The site on this hydrogenase target posed a mixed chemical problem. Exposed hydrophobic side chains lay among glutamates, asparagines and backbone groups, so a binder had to cover greasy surface without stranding polar atoms away from water.

Target sequence: MCLAIPAKVLELNGNVAKVDFGQGVAREVNIMLVEAKVGDYVLVHAGYAIEKLDQKAAEESLNTWREILEQS

Starting antibody Fv: VH: EVQLVQSGAEVKKPGESLKISCKGSGYNFLDYGIGWVRQMPGKGLEWMGMILIPFGITRYSPSFQGQVTISADKSITTAYLQWSSLKASDTAMYYCARVELNIFNIKLEPWGQGTLVTVSS VL: DIVMTQTPLSSPVTLGQPASISCRSSQSLFLFEGYTSLSWLQQRPGQPPRLLIYKASTRYSGVPDRFSGSGAGTDFTLKISRVEAEDVGVYYCMQDLELPLTFGGGTKVEIK

Backbone model:
């Protein structure tokens, strides 16, 4: 079971980022725990970005999550 | 019941090293963090830093960065706060608290009983 | 760093009467709708702190309903509707919007 959901950083406003969880759904995330830039991929837990991902790992994780969510 | 039990009071001299402990029980230690908070005699609370055990993340307050080390030993469900060289100004009560990241908030609950550290010549 | 300022420093109250504690932050603690990064802690004499309120107004499990939190933005209040002897202690606000986590200076509630 995944404790954290991968997302792409779209915008940064101080301590808050807007991130994309895959299908154009943007959500606010607190970035206090990582140094993130626009375009980075992060793992999100409970509204916090907890880790930066490399591009390949992020793409694999997002595909897995997309499949889980589509199965409902 | 969820508990944090800290090591006993310490009386030290300036320049000595010290490592105090915080043992968690009654919950899954690997799912939470441990934070450390200083309370100088008669003063308020100061956040020193935390370790988020499930993610391997350690974060320090800038005031304490380089002054202390926060670590954990998962096998005995214990977190540590340590100094390489104590100063008299380190005399204080030190609390650990369980850190929970929950729906866009950080909860500090429960707290350990505190460890009194006295540093004097 | 976000500076947290509490008033009053001391609040002597008569048993059974209300108490009100103010906390002001140096910047907005609003994260987004429904989420405000403000907690209240209680430290009874000789005891560690304990969590009372998080997200400005949500009571933690086991906290009596005579404790309530309110406020938004930079201005927050903890109220005790009817003070009991066990409510004596120092109350702290804390922000968790950014690191470092920061606390107010504390408000001592005592029985007069």

All structures and effects on binding described here came from computation, not measurement. Residues were numbered sequentially along each chain, not by an antibody scheme. Each step was made from and compared with the baseline, the best design up to that point.

## Step 1: heavy-chain I103G

Heavy-chain I103, in CDR-H3, only grazed target A46. The predicted interaction benefited greatly from I103G, which entered the baseline. The glycine formed a backbone-to-backbone hydrogen bond with A46, while heavy-chain L52 gained packing against target I50 and heavy-chain R59 a salt bridge to target E51. Removing the branched side chain probably let the two backbones approach.

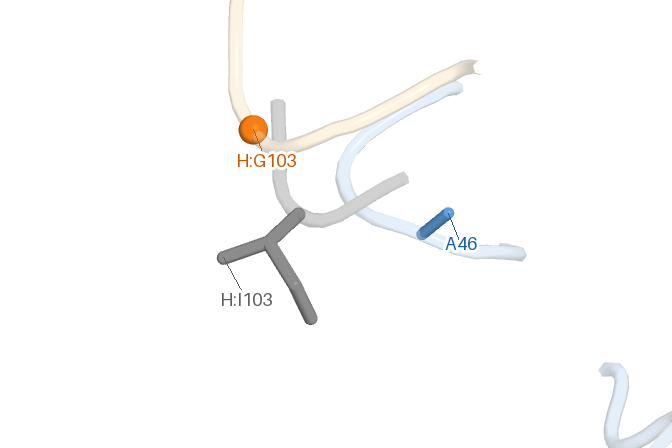
Heavy-chain I103G beside target A46, with the old side chain in gray, the new residue in orange and the target in blue. Dashes in these pictures mark polar contacts in a single prediction; the text goes by what most predictions agree on, which may be fewer bonds.

## Step 2: heavy-chain I106F

Heavy-chain I106, also in CDR-H3, rested against target M32 and Y48. For the I106F variant, computed binding strength shrank, and isoleucine stayed. Phenylalanine touched the same residues, so the contacts did not explain the loss, though a rigid ring may have fitted less comfortably.

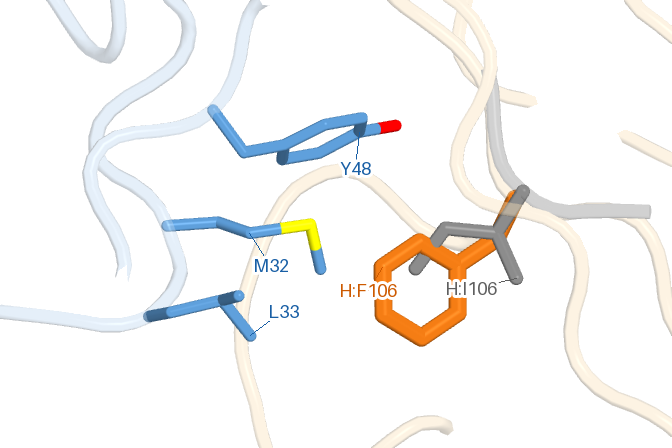
Heavy-chain I106F with target M32, L33 and Y48.

## Step 3: heavy-chain F55I/G103Y/I106F, light-chain D96R

Heavy-chain F55 covered target A4, H45 and I50, heavy-chain G103 bonded to target A46, and heavy-chain I106 met target M32 and Y48. Light-chain D96 skimmed target M32. Predicted binding went sharply downward, and the set was dropped. The complex could not be modelled reliably, leaving the new contacts and the cause unknown.

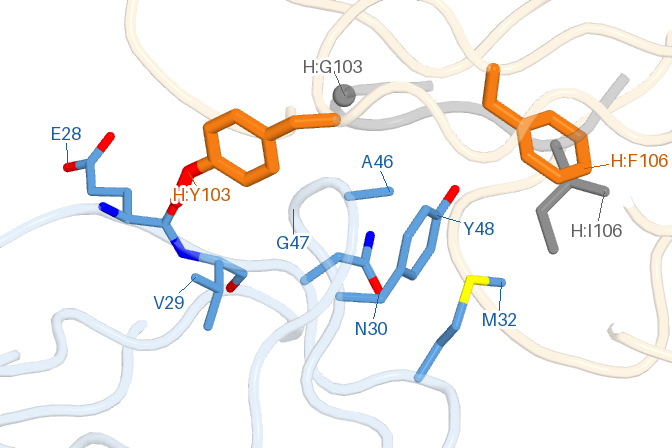
Heavy-chain G103Y/I106F with target residues including M32, A46 and Y48.

## Step 4: light-chain F32K

Light-chain F32, in CDR-L1, lay against target V16 and E28. F32K was a predicted improvement and was carried forward. Lysine formed a salt bridge with E28, suggesting that this carboxylate was better served by a positive charge than by a nonpolar ring.

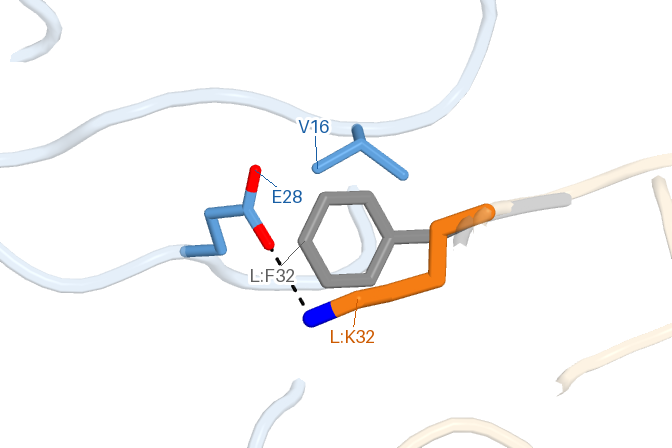
Light-chain F32K with target V16 and E28.

## Step 5: heavy-chain L30A

Heavy-chain L30, in CDR-H1, made marginal contact with target C2. The L30A variant was predicted to bind on par with the baseline and was not kept. Alanine had no consistent target contact, so the leucine had probably contributed little.

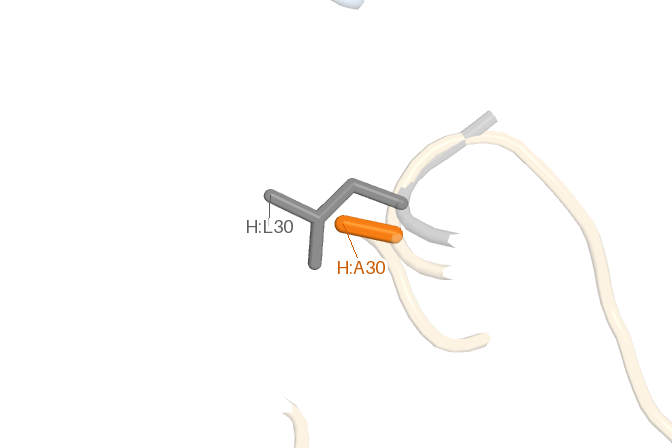
Heavy-chain L30A, with no target residue near enough to draw.

## Step 6: heavy-chain F55N

Heavy-chain F55, in CDR-H2, spanned target A4, H45 and I50. The expected effect of F55N was weaker binding, so phenylalanine remained. Asparagine reached only I50. Heavy-chain I57 also lost its packing on that residue, and heavy-chain R59 its salt bridge to target E51. The ring probably both covered this patch and steadied its neighbours.

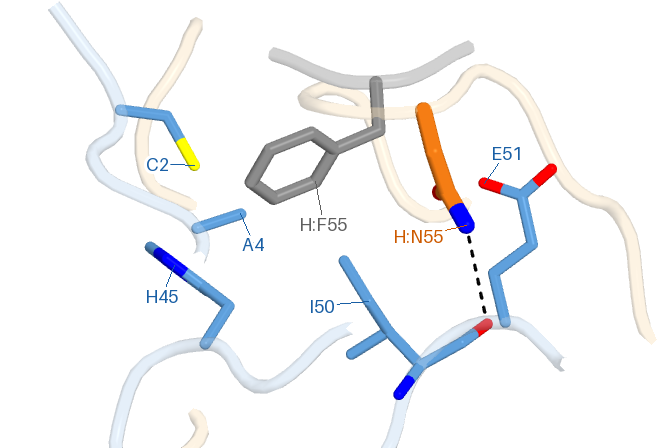
Heavy-chain F55N with target A4, H45, I50 and E51.

## Step 7: heavy-chain I106M

Heavy-chain I106 sat against target M32 and Y48. The modelled interaction was essentially unaffected by I106M, and the baseline stood. Methionine packed against M32 and hydrogen-bonded to Y48 through its backbone. Its flexible side chain may have adapted where phenylalanine could not.

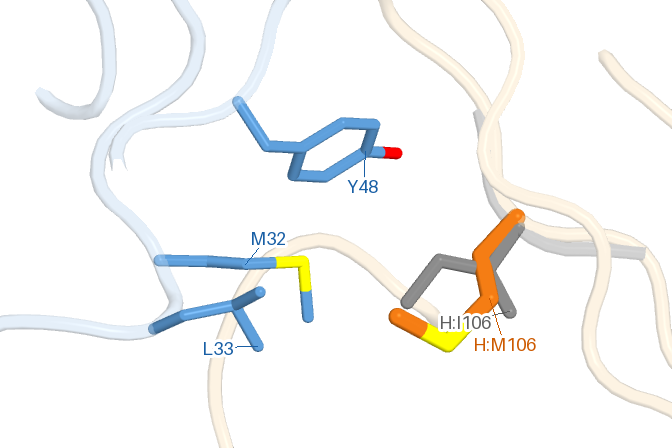
Heavy-chain I106M with target M32, L33 and Y48.

## Step 8: heavy-chain L30I

Heavy-chain L30 just reached target C2. For the L30I variant, predicted binding strength persisted, and leucine was retained. Isoleucine made the same faint contact, again suggesting a peripheral position.

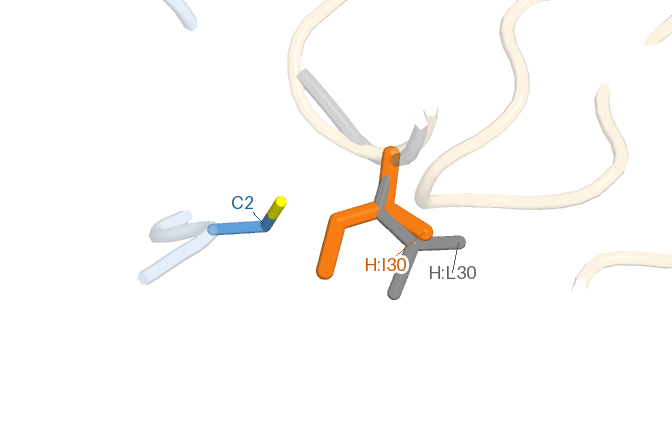
Heavy-chain L30I near target C2.

## Step 9: heavy-chain D31S/P54T/R59K, light-chain L97T

Heavy-chain D31 and P54 touched target C2, and light-chain L97 touched target N15. Heavy-chain R59 hydrogen-bonded to the backbone of target L33 and I50 and paired with target E51. Computed binding moved in neither direction, and the set was not adopted.

Heavy-chain T54 stayed against C2, which heavy-chain S31 only brushed. Heavy-chain K59 kept both hydrogen bonds but lacked the salt bridge, and both it and heavy-chain M50 packed against L33. The backbone of light-chain T97 bonded to N15. Either the salt bridge mattered little or the gains offset its loss.

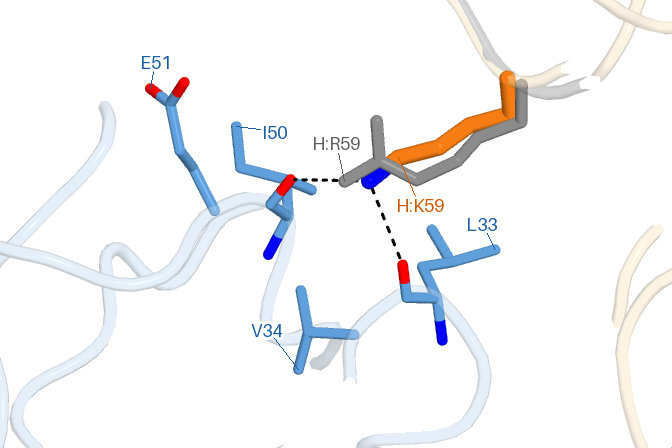
Heavy-chain R59K with target L33, V34, I50 and E51.

## Step 10: heavy-chain L30R/L52T/I57V/I106P

Heavy-chain L30 grazed target C2, heavy-chain L52 and I57 covered target I50, and heavy-chain I106 met target M32 and Y48. The set was a large predicted setback and was discarded.

Heavy-chain R30 remained marginal. Heavy-chain T52 and V57 both left I50, the first skimming target L33 and the second resting on target E51, while heavy-chain P106 kept only M32. Despite some new contacts elsewhere, the salt bridge to E51 and the backbone bond to target A46 disappeared. Uncovering I50 and constraining CDR-H3 with proline were both plausible causes.

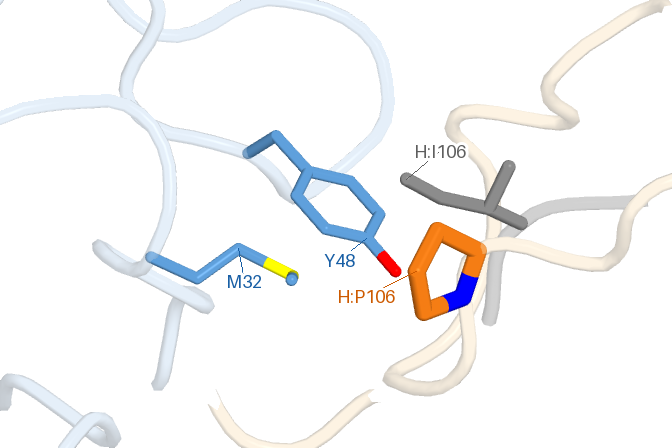
Heavy-chain I106P with target M32 and Y48.

## Step 11: heavy-chain R59Y/I106M, light-chain L97Y/E98Q

Heavy-chain R59 engaged target L33, I50 and E51, and heavy-chain I106 touched target M32 and Y48. In CDR-L3, light-chain L97 lay on target N15, while light-chain E98 brushed target N15 and M32. The variant was predicted to bind more tightly than the baseline, and all four substitutions were carried forward.

Heavy-chain Y59 gave up the salt bridge, kept the bond to the I50 backbone and packed against L33, as did heavy-chain M50. Light-chain Y97 both packed against N15 and hydrogen-bonded with it. Light-chain Q98 stayed marginal, and heavy-chain M106 behaved as in step 7. Since I106M alone had been neutral, the gain probably involved the other substitutions, perhaps through tyrosine's mix of packing and hydrogen bonding, but none of them was isolated.

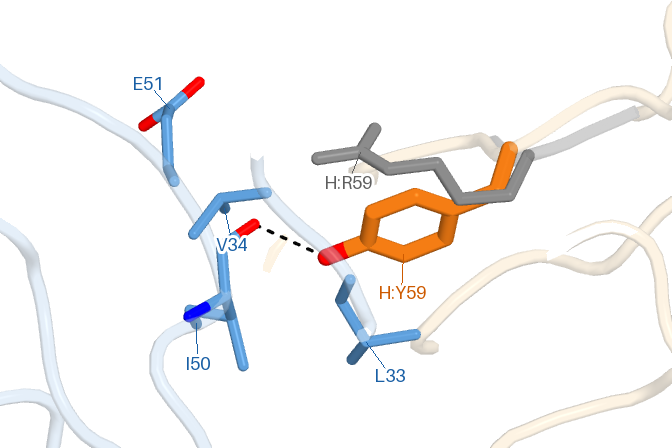
Heavy-chain R59Y with target L33, V34, I50 and E51.

## Step 12: light-chain L99F

Light-chain L99, in CDR-L3, contacted target M32 and L33. L99F was expected to make binding neither stronger nor weaker and was left out. Phenylalanine touched only M32, but heavy-chain M106 gained packing against target L33 and Y48, which may have compensated.

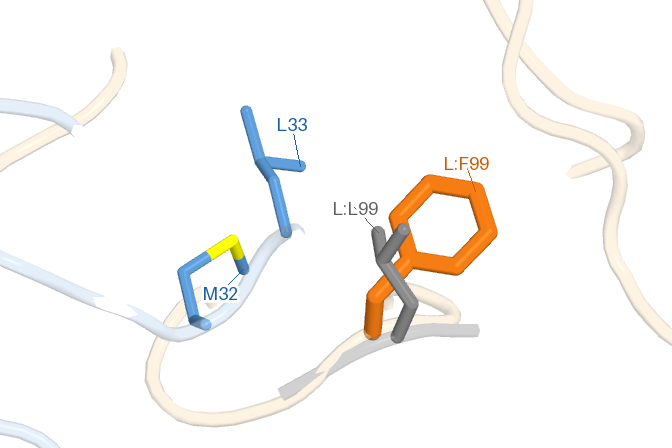
Light-chain L99F with target M32 and L33.

## Step 13: heavy-chain L52S/P54I, light-chain L31Y/D96N

Heavy-chain L52 and P54 rested on target I50 and C2, respectively. Light-chain L31 covered target N15 and V16, and light-chain D96 grazed target M32 and Y48. The predicted interaction suffered, so the baseline held.

Heavy-chain S52 had no stable contact, heavy-chain I54 kept C2, light-chain Y31 added packing and a hydrogen bond with target N30, and light-chain N96 stayed peripheral. Heavy-chain N105 and M106 lost their backbone bonds to Y48, although heavy-chain G103 gained bonds to N30 and Y48. Reduced cover of I50 or a shifted CDR-H3 may have outweighed the additions.

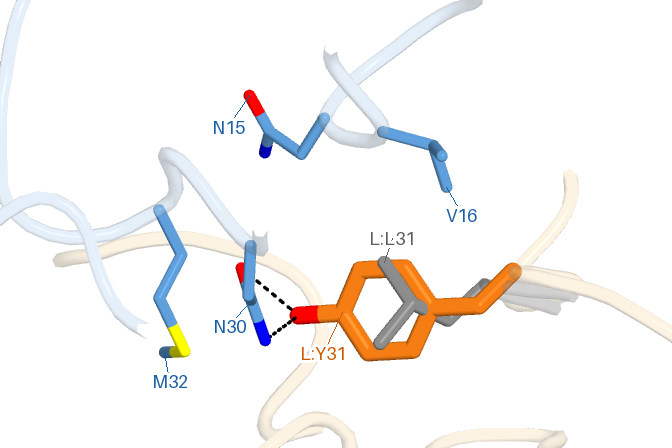
Light-chain L31Y with target N15, V16, N30 and M32.

## Step 14: heavy-chain L52I/F104H, light-chain Y97K/L99G

Heavy-chain L52 touched target I50, and heavy-chain F104 lay across target V16, E28, V29 and N30. Light-chain Y97 engaged target N15, and light-chain L99 met target M32 and L33. Modelled binding strength shrank for this variant, and it was set aside.

Heavy-chain I52 retained I50, but heavy-chain H104 merely brushed target Y48. Light-chain K97 kept part of the hydrogen bonding to N15, and light-chain G99 traded packing for a backbone bond with M32. Lost hydrophobic cover was a likely cause, though it could not be assigned to one substitution.

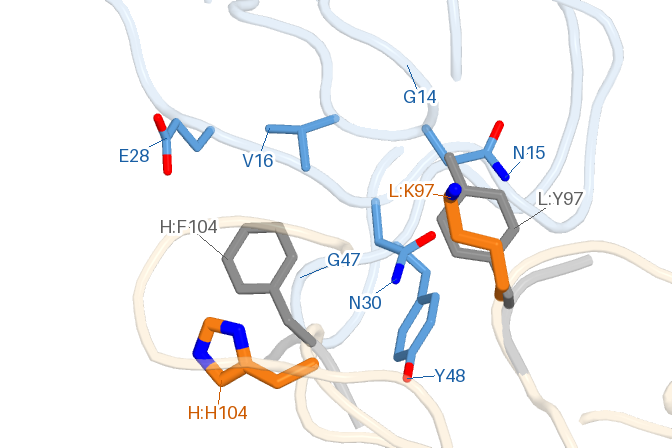
Heavy-chain F104H and light-chain Y97K with target residues including N15, V16, E28, N30 and Y48.

## Step 15: heavy-chain L52W/P54L/F104I/M106V

Heavy-chain L52 and P54 touched target I50 and C2, respectively. Heavy-chain F104 covered target V16 and E28 to N30, and heavy-chain M106 engaged target M32 and Y48. Predicted binding went downward, and nothing was kept.

Heavy-chain W52 spread over target L33, H45, A46, Y48 and I50, and heavy-chain L54 retained C2. However, heavy-chain I104 only skimmed N30 and Y48, and heavy-chain V106 lacked the bond to Y48. These losses may have outweighed the tryptophan's wider reach, or its bulk may itself have disturbed the fit.

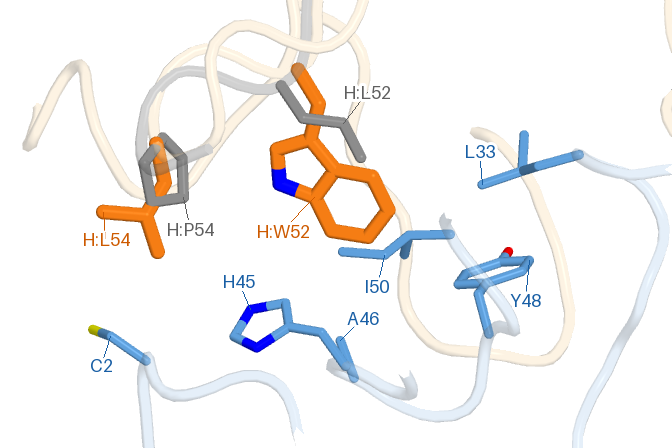
Heavy-chain L52W/P54L with target C2, L33, H45, A46, Y48 and I50.

## Step 16: heavy-chain L101G

Heavy-chain L101, in CDR-H3, leaned on target Y48. L101G was a computed setback, and leucine stayed. Glycine scarcely reached target A46 and Y48. Despite gains elsewhere in the loop, heavy-chain F104 lost target V29 and N30, and heavy-chain M50 lost target L33. The leucine probably supported the loop's shape as well as covering Y48.

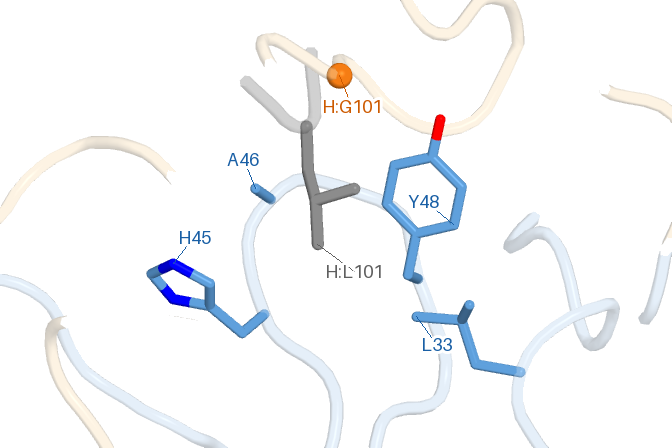
Heavy-chain L101G with target L33, H45, A46 and Y48.

## Step 17: heavy-chain P54Y

Heavy-chain P54, in CDR-H2, sat against target C2. P54Y was expected to leave binding about the same, and proline was retained. Tyrosine made the same contact, as threonine, isoleucine and leucine had, suggesting a tolerant position.

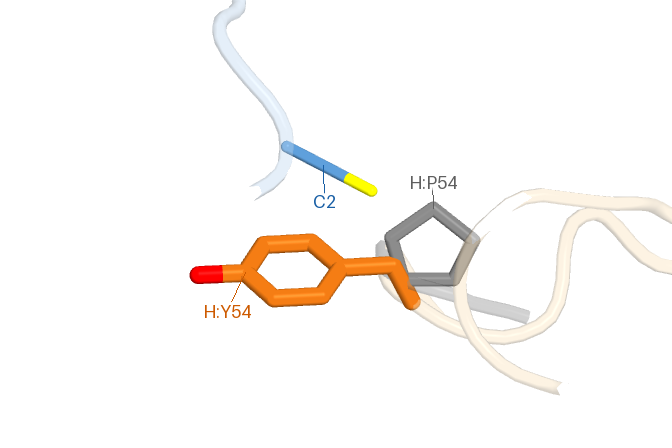
Heavy-chain P54Y beside target C2.

## The resulting design

The best design carried heavy-chain R59Y/I103G/I106M and light-chain F32K/L97Y/E98Q. Its predicted binding was far better than that of the start, and its interface was modelled with confidence.

Final sequence: VH: EVQLVQSGAEVKKPGESLKISCKGSGYNFLDYGIGWVRQMPGKGLEWMGMILIPFGITYYSPSFQGQVTISADKSITTAYLQWSSLKASDTAMYYCARVELNGFNMKLEPWGQGTLVTVSS VL: DIVMTQTPLSSPVTLGQPASISCRSSQSLFLKEGYTSLSWLQQRPGQPPRLLIYKASTRYSGVPDRFSGSGAGTDFTLKISRVEAEDVGVYYCMQDYQLPLTFGGGTKVEIK

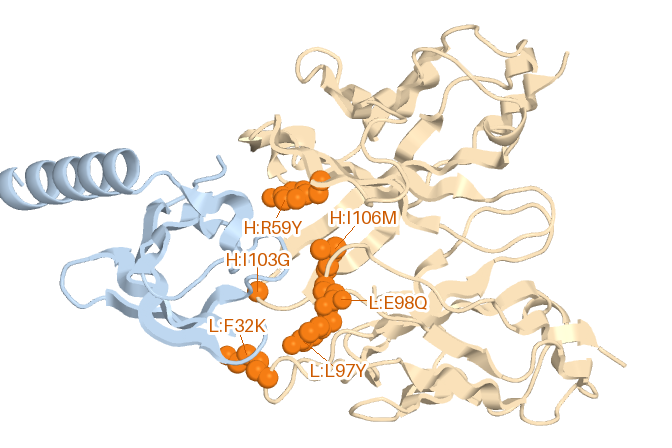
The whole final complex, with the target in pale blue, the binder in pale orange and side chains that differ from the start as orange spheres.

## What the predictions favored

Single substitutions gave the clearest guidance. The predictions favored glycine at heavy-chain 103 against the backbone of target A46, and lysine at light-chain 32 opposite target E28. They also favored substantial hydrophobic side chains at heavy-chain 55, over target A4, H45 and I50, and at heavy-chain 101, on target Y48. Heavy-chain 106, beside target M32, accepted isoleucine or methionine.

Combined substitutions gave less certain support for phenylalanine at heavy-chain 104, aliphatic residues at heavy-chain 52 and 57 around target I50, and tyrosines at heavy-chain 59 and light-chain 97. Heavy-chain 30 and 54 appeared permissive, and light-chain 99 took leucine or phenylalanine.

The predictions argued against a small polar residue at heavy-chain 55, glycine at heavy-chain 101, bulk at heavy-chain 103 and phenylalanine at heavy-chain 106. They also disfavored sets that uncovered target I50 or the strand around target V29, even when new hydrogen bonds formed elsewhere.